# Shaping a minibinder against heme oxygenase

The target is heme oxygenase from Bauldia litoralis.

Target sequence: MDELRSILRTGTAREHARLDGAIGAGPLDRPEHYRRFLAMHGSVLPTLERRLEAAGIGALLPDWHERRRRMALAADLAALGISVIGDEAVDLGPDETSPAAIAGAAYVLEGSRLGGRVLRKTLPDDDRPAPTAFLDHGIGKPLWPTFVDRLATLDLDDAAADRAVLAARGVFAAYERAFQRAARPVAAFAGA

Starting minibinder: DSFSYFILFLLYDYLFDAYKKQKKKEKKSSSSSSHHSSSSDSKLKNILFKELMKFIKKNSKNGHFSKYTESTLEKDVKLLVVDVFADQEQ

Modelled complex:
Amino acid sequence: MDELRSILRTGTAREHARLDGAIGAGPLDRPEHYRRFLAMHGSVLPTLERRLEAAGIGALLPDWHERRRRMALAADLAALGISVIGDEAVDLGPDETSPAAIAGAAYVLEGSRLGGRVLRKTLPDDDRPAPTAFLDHGIGKPLWPTFVDRLATLDLDDAAADRAVLAARGVFAAYERAFQRAARPVAAFAGA
Amino acid sequence: DSFSYFILFLLYDYLFDAYKKQKKKEKKSSSSSSHHSSSSDSKLKNILFKELMKFIKKNSKNGHFSKYTESTLEKDVKLLVVDVFADQEQ
Repeated sequence: MDELRSILRTGTAREHARLDGAIGAGPLDRPEHYRRFLAMHGSVLPTLERRLEAAGIGALLPDWHERRRRMALAADLAALGISVIGDEAVDLGPDETSPAAIAGAAYVLEGSRLGGRVLRKTLPDDDRPAPTAFLDHGIGKPLWPTFVDRLATLDLDDAAADRAVLAARGVFAAYERAFQRAARPVAAFAGA
Repeated sequence: DSFSYFILFLLYDYLFDAYKKQKKKEKKSSSSSSHHSSSSDSKLKNILFKELMKFIKKNSKNGHFSKYTESTLEKDVKLLVVDVFADQEQ
């Protein structure tokens, strides 16, 4: 029933584990941690969302306008004075405009929303509350259940399911590079 | 001590499956009642909490969860359970 989602989960387990190991810290309890978190997303999410829109994600997810987060992210980045100067190009694999590639990329984007709800609680409670339009996006809406239901209706053959996994892996890889860029001092060397 | 951002994704996905599976069991065994109650939700939340703790314990041998204490896990798991219920109740 949820075969594509299970294939995506299994097929990205290595990339998932590597990204979690690289990130290390979960809490957003210091301003520098939250700024780095938002900058990581700023390097990937806005450009990826625009590419997915051009590829037809609105047809795959008719409620896409309720899911896209780049405007909320831009508001938070602006409020914190964060400049994100580069995009991490996402390798969506062959046939990047296919429903399979879109579904694989959307899996990672929609899944990343879930972790944000718990991390939201780790922000400091002080006199100048941090802007949280991005982390608060979609609260109260059944975005994950309806996404899961939509994935279950896709009838992808094995080759298309493999393309979905490649696209999802591409998104994880871009986030790993974005996090490494956001975590490093300006003088840091490439390669590690 | 909190879980990393993407580990929370994995745990939520697992918990979501456990929720749907348990709801199917409740339909089959609770044919005389169609009422949604907070007592029934409390029991389901406890079942889901236990299932996720089992999942984490089973996978801790792979090194993913070895740095987390039970109190840290309990807090994050409770937040995940609330999120799953909110998603399903909408």

All structures here are computed, and every effect on binding is a prediction that no experiment has tested.

## Along the binder's first helix

What do glutamine in place of Tyr12 and tryptophan in place of Lys24, both in the binder's first helix, do to binding?

Result: They are predicted to impair it. Tyr12 rests against target Leu114 and Trp144, while Lys24 has no steady partner. The variant has no reliable modelled placement. Losing the ring may be the cause, but the two mutations cannot be separated.

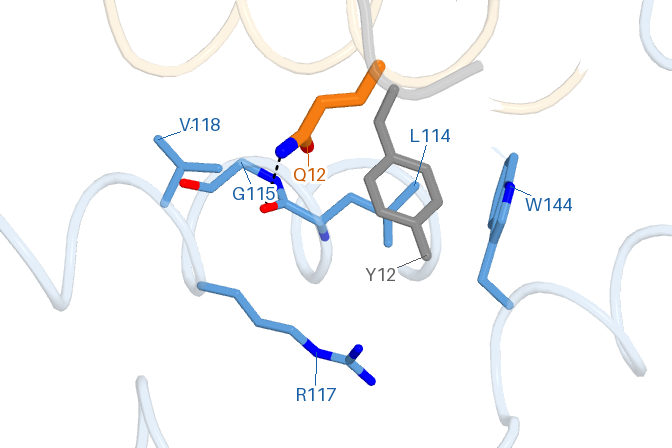
Glutamine in place of Tyr12 near target Leu114 and Trp144, with the old side chain gray, the new one orange and target residues blue. The close-ups each come from a single predicted structure, whose polar contacts are dashed; the description keeps to bonds found in a majority of the models.

Will glutamate in place of Phe6, with asparagine in place of Tyr12, let this helix engage the target more strongly?

Result: No, less strongly, by prediction. Phe6 nestles among target His16, Leu19, Ile23, Phe172 and Tyr175, a largely nonpolar pocket where a charge would probably be costly. Tyr12 loses its ring too, so either mutation could explain the uncertain docking.

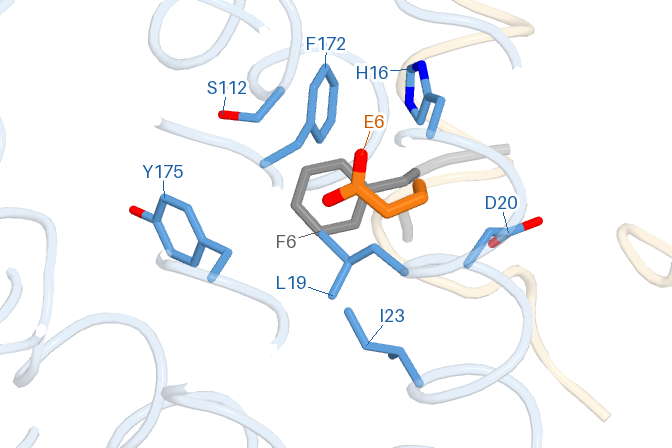
Glutamate in place of Phe6, with target His16, Leu19, Ile23, Phe172 and Tyr175.

Does a variant with asparagine in place of Ser2, in the opening loop, and tryptophan in place of Asp13, in the first helix, show enhanced affinity over the running best?

Result: No, predicted affinity is diminished. Ser2 only grazes the target, whereas Asp13 forms salt bridges with target Arg5 and Arg9 and touches Trp144. No trustworthy complex emerges. Bulk at position 13 is a plausible but unisolated cause.

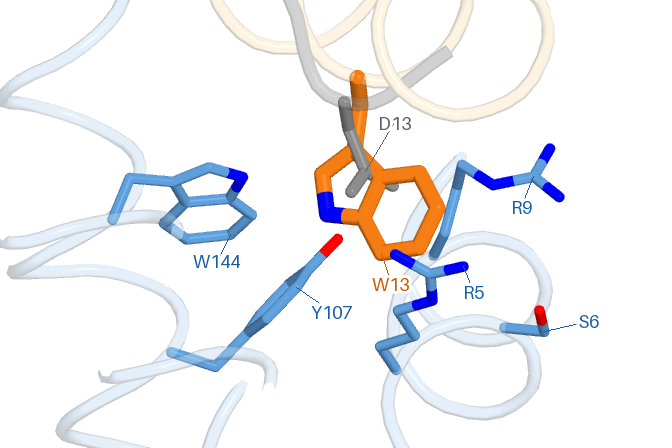
Tryptophan in place of Asp13, with target Arg5, Arg9 and Trp144.

Is serine in place of Asp13 likely to be harmful to binding?

Result: No, it is predicted to be about neutral. The salt bridges vanish, and serine just brushes target Arg9, Tyr107 and Trp144, while nearby binder residues adjust their packing. The charge seems dispensable here when the replacement is small. The starting design remains the running best.

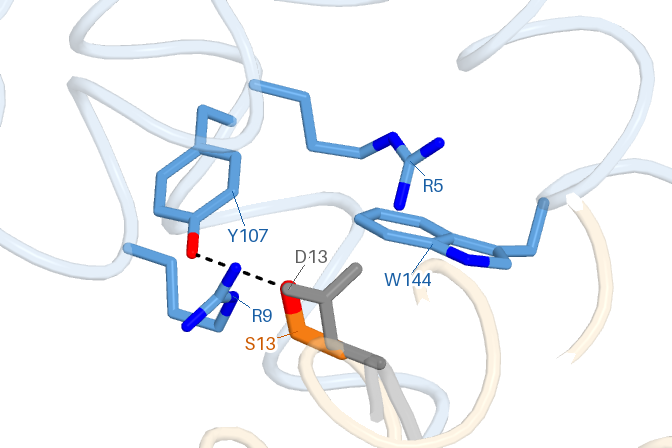
Serine in place of Asp13, with target Arg5, Arg9, Tyr107 and Trp144.

Should leucine in place of Phe16, a turn further along the helix, be avoided?

Result: Yes, predicted binding drops. Phe16 lies against target Trp144, Pro145 and Val148, and the leucine variant finds no dependable position. Since leucine is also hydrophobic, this patch probably needs the reach or flat face of a ring.

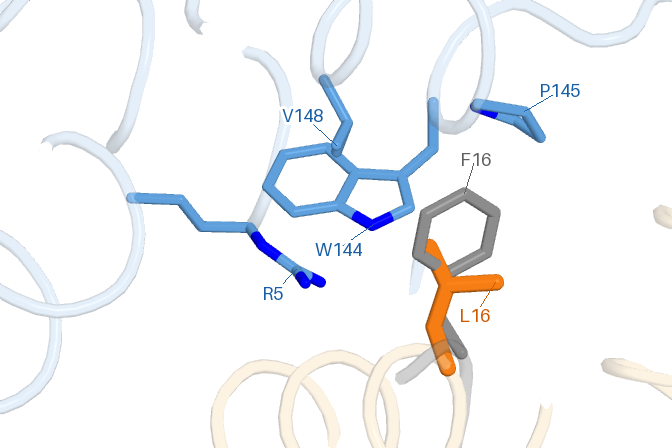
Leucine in place of Phe16, with target Trp144, Pro145 and Val148.

## From target His41 across to Arg5

What does glutamate in place of Tyr5, at the start of the binder's first helix, do to binding?

Result: It is predicted to enhance it. Tyr5 presses on target Phe37, Met40, His41, Ser112, Gly115, Gly116 and Leu119, hydrogen bonding to His41 and Ser112. Glutamate keeps the His41 bond and still touches Phe37, Ser112 and Gly115. Binder Phe6, Phe9 and Leu10 gain packing against target Ser112, Trp144 and His16 respectively, so the slimmer side chain may let the helix seat better. Glu5 joins the running best.

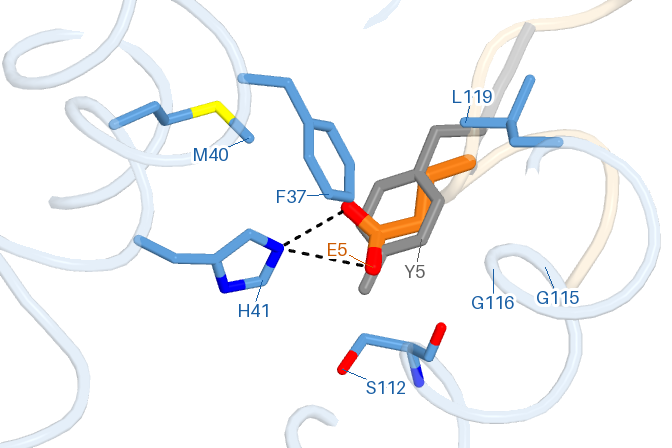
Glutamate in place of Tyr5, with target Phe37, His41, Ser112 and Gly115.

Will phenylalanine in place of His64, in a binder loop, give stronger engagement?

Result: No, it is expected to be weaker. Histidine touches target His16 and Ala17, and phenylalanine retains only Ala17. This spot may suit a polar ring, though new contacts appear elsewhere, so the contacts do not fully explain the decline.

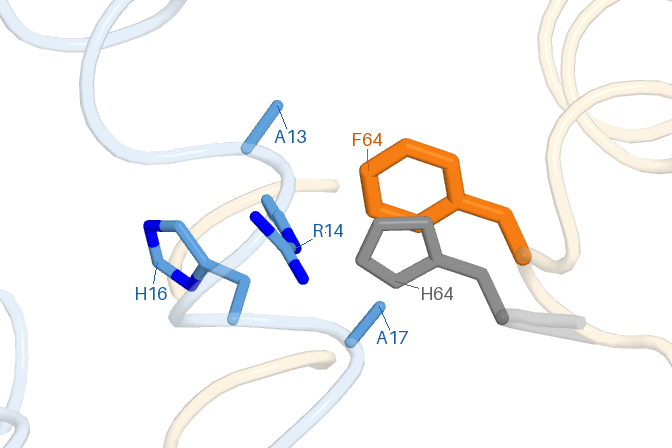
Phenylalanine in place of His64, with target His16 and Ala17.

Does the variant with phenylalanine in place of Asp13 show enhanced affinity over the running best?

Result: No, computed affinity is greatly diminished. Asp13 pairs with target Arg5 and Arg9, and with phenylalanine there the binder has no convincing placement. Serine gave up those salt bridges harmlessly in the starting design, which suggests that the trouble is a large nonpolar ring crowding the arginines.

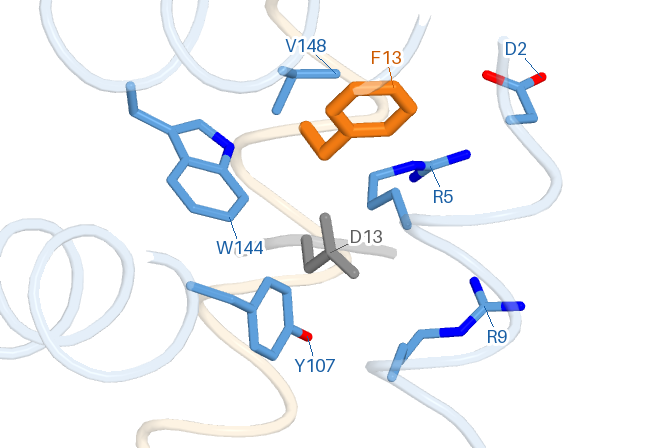
Phenylalanine in place of Asp13, with target Arg5, Arg9 and Tyr107.

Are asparagine in place of Glu5 and tyrosine in place of Phe16 likely to be harmful to binding?

Result: Yes, likely very harmful, according to the prediction. The complex becomes too uncertain to read. Asparagine may be too short to reach target His41 as Glu5 does, while tyrosine adds a hydroxyl near target Trp144, Pro145 and Val148. This variant cannot apportion the loss.

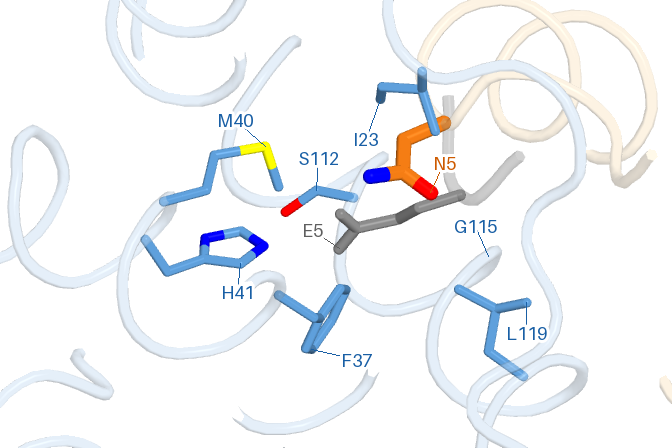
Asparagine in place of Glu5, overlaid on the running best's pose, with target Phe37, His41 and Ser112.

Should alanine in place of Phe9, with proline in place of Asp17, be avoided in the first helix?

Result: Yes, predicted binding drops sharply, and no credible arrangement remains. Phe9 covers target Tyr107, Gly111 and Trp144, which alanine is too small to do. Asp17 forms salt bridges with target Arg5 and Arg9, whereas proline is uncharged and tends to break helices. Either could be responsible.

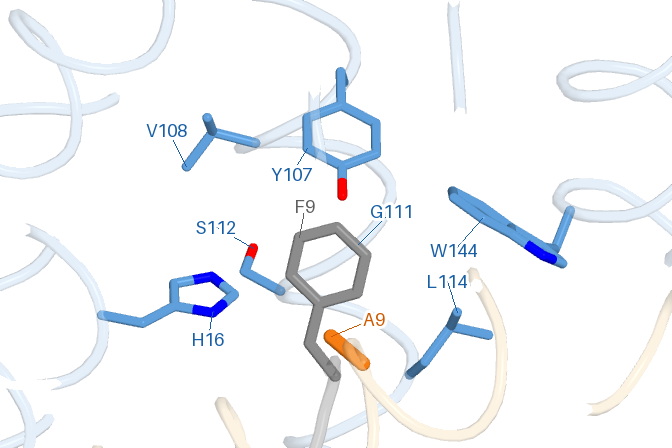
Alanine in place of Phe9, overlaid on the running best's pose, with target Tyr107, Gly111 and Trp144.

## Around target Leu19, Asp20 and Ile23

What does histidine in place of binder Phe6 do to binding?

Result: It is predicted to impair it severely. Phe6 now sits among target Leu19, Ile23, Ser112, Phe172 and Tyr175, and the histidine variant cannot be docked with confidence. Histidine is aromatic but smaller and more polar, so the pocket appears to need a nonpolar ring.

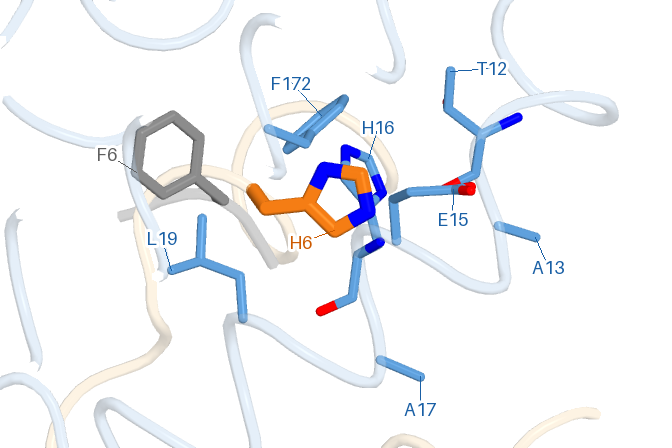
Histidine in place of Phe6, overlaid on the running best's pose, with target His16, Leu19 and Phe172.

Will isoleucine in place of Ser4, just before the first helix, let the binder engage more strongly?

Result: No, far less strongly in the prediction. Ser4 hydrogen bonds to target Asp20 and touches Ile23. Isoleucine has no hydroxyl and puts branched bulk beside a carboxylate, which may be why the variant has no settled position.

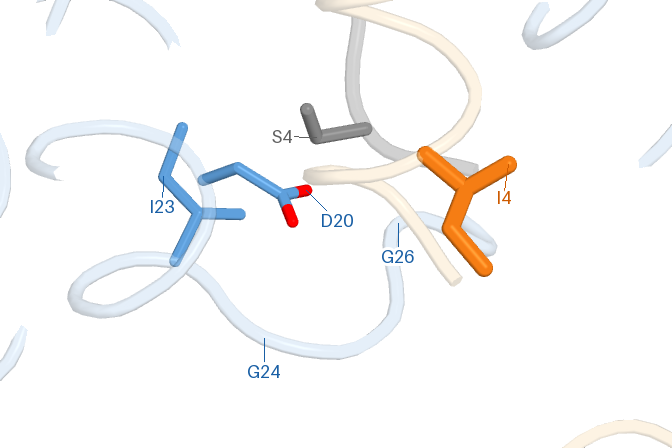
Isoleucine in place of Ser4, overlaid on the running best's pose, with target Asp20 and Ile23.

Does a variant with asparagine in place of Phe6 and tryptophan in place of His64 show enhanced affinity?

Result: No, modelled affinity is much diminished, and the placement is unreliable. Asparagine removes the ring from the target's Leu19 and Phe172 pocket, while tryptophan enlarges the loop residue beside target His16 and Ala17. Both positions have suffered from single mutations, so both may contribute.

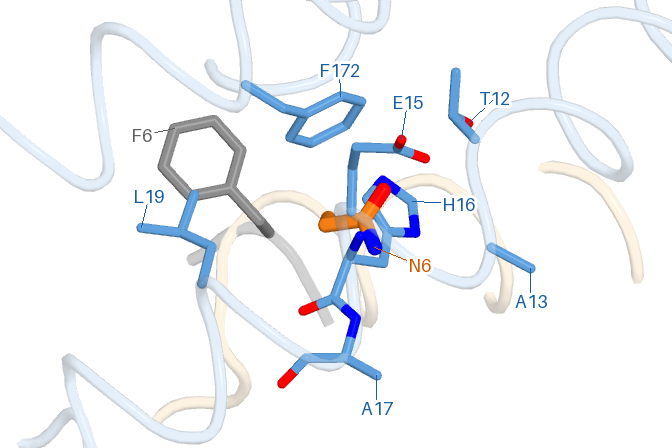
Asparagine in place of Phe6, overlaid on the running best's pose, with target His16, Leu19 and Phe172.

## The first helix and its flanking contacts

Are glutamine in place of Tyr14 and tyrosine in place of Phe16, both in the binder's first helix, likely to be harmful?

Result: Yes, they are predicted to be harmful. Position 14 skims target Arg9 before and after, and Tyr16 keeps the contacts with target Trp144, Pro145 and Val148. Binder Leu80 leaves target Val118, but Phe6 and Phe9 gain packing, so the contacts offer no clear explanation.

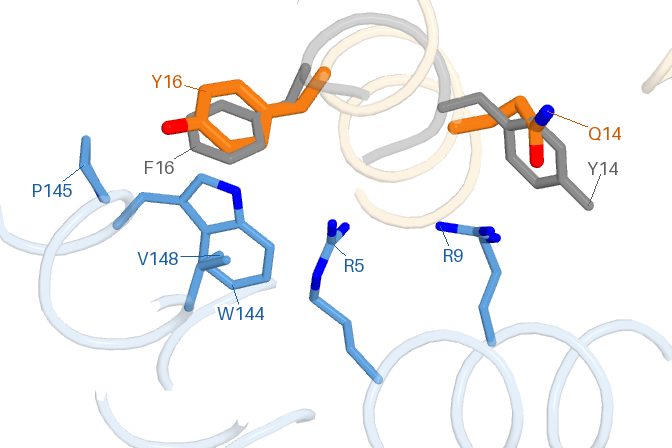
Tyrosine in place of Phe16 and glutamine in place of Tyr14, with target Arg9, Trp144, Pro145 and Val148.

Should tyrosine in place of Leu10, in the first helix, with arginine in place of Lys67, in a loop, be avoided?

Result: No, the pair boosts predicted binding. Tyr10 keeps leucine's contacts with target Arg9 and His16 and also reaches Ala13. Arg67 preserves the salt bridge to target Asp20, and adds packing and a hydrogen bond to the backbone of Gly24. Broader coverage and the extra bond could each help. Both mutations are carried forward.

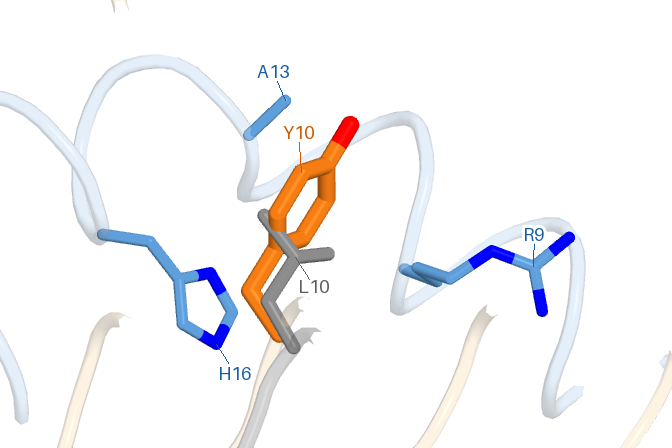
Tyrosine in place of Leu10, with target Arg9, Ala13 and His16.

What do glutamine in place of Phe9, in the first helix, and tyrosine in place of Asp83, in the third, do to binding?

Result: They are predicted to impair it. Gln9 still touches target His16 and Gly111 and hydrogen bonds to the backbone of Tyr107, but loses the ring's packing on Tyr107 and Val108. Tyr83 lies on target Arg117 and Val118, giving up salt bridges to Arg117 and Lys121. The new contacts apparently fail to repay the combined losses.

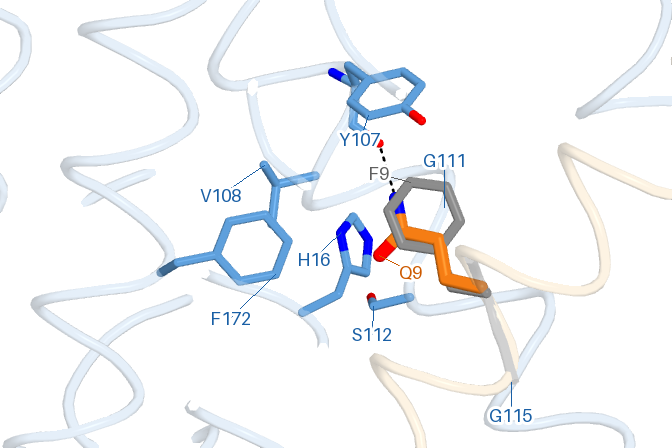
Glutamine in place of Phe9, with target His16, Tyr107, Val108 and Gly111.

Will tyrosine in place of Phe16, with tyrosine in place of Asp76 in the third helix, let the binder engage more strongly?

Result: Yes, more strongly, by prediction. Tyr16 touches target Trp144 and Val148 just as phenylalanine does. Asp76 hardly reaches target Val118, whereas Tyr76 rests on Val118 and Thr122. Binder Ser2 also gains a backbone hydrogen bond with target Gly24. The new packing makes Tyr76 a plausible source of the gain, although neither mutation is tested alone. Both enter the running best.

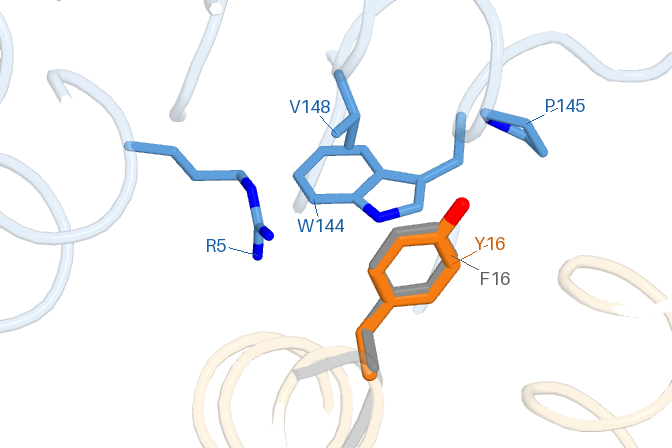
Tyrosine in place of Phe16, with target Trp144, Pro145 and Val148.

Does a variant with phenylalanine in place of Asp13 and glutamate in place of Tyr76 show enhanced affinity over the running best?

Result: No, predicted affinity is greatly diminished, with no dependable complex. Asp13's salt bridges to target Arg5 and Arg9 and its hydrogen bond to Tyr107 are sacrificed, as is the ring on target Val118 and Thr122. Phe13 was already very damaging alone, so this says little about Glu76.

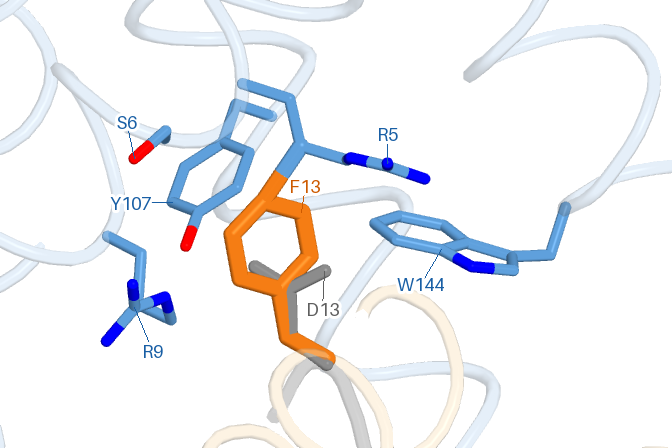
Phenylalanine in place of Asp13, with target Arg5, Arg9 and Tyr107.

## The whole interface

The best design overall carries Glu5, Tyr10, Tyr16, Arg67 and Tyr76. It is predicted to bind far better than the start, with a confidently modelled interface.

Final sequence: DSFSEFILFYLYDYLYDAYKKQKKKEKKSSSSSSHHSSSSDSKLKNILFKELMKFIKKNSKNGHFSRYTESTLEKYVKLLVVDVFADQEQ

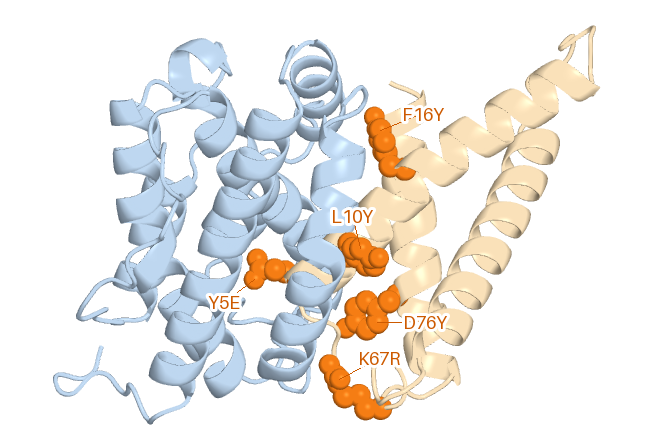
The final complex, with the target pale blue, the binder pale orange and side chains that differ from the start as orange spheres.

What does this target want from a binder? The predictions favor a first helix lined with rings: Phe6 in the pocket of target Leu19, Ile23, Phe172 and Tyr175, Phe9 against Tyr107, and Tyr12 and an aromatic residue at 16 beside Trp144. Position 5 does better with glutamate than tyrosine against target His41.

They also favor polar partners for the target's charges: binder Ser4 and Arg67 at Asp20, Asp13 and Asp17 at Arg5 and Arg9, and Asp83 and Asp87 at Arg117. Serine was tolerated at 13 in the starting design. Tyr10, Arg67, Tyr16 and Tyr76 are supported only as the pairs in which they arrived.

The predictions argue against polar residues at 6, large rings at 13, isoleucine at 4, leucine at 16 and phenylalanine at 64. Removing the rings at 9 or 12, or putting proline at 17, also looks unwise, though that evidence comes only from double mutations.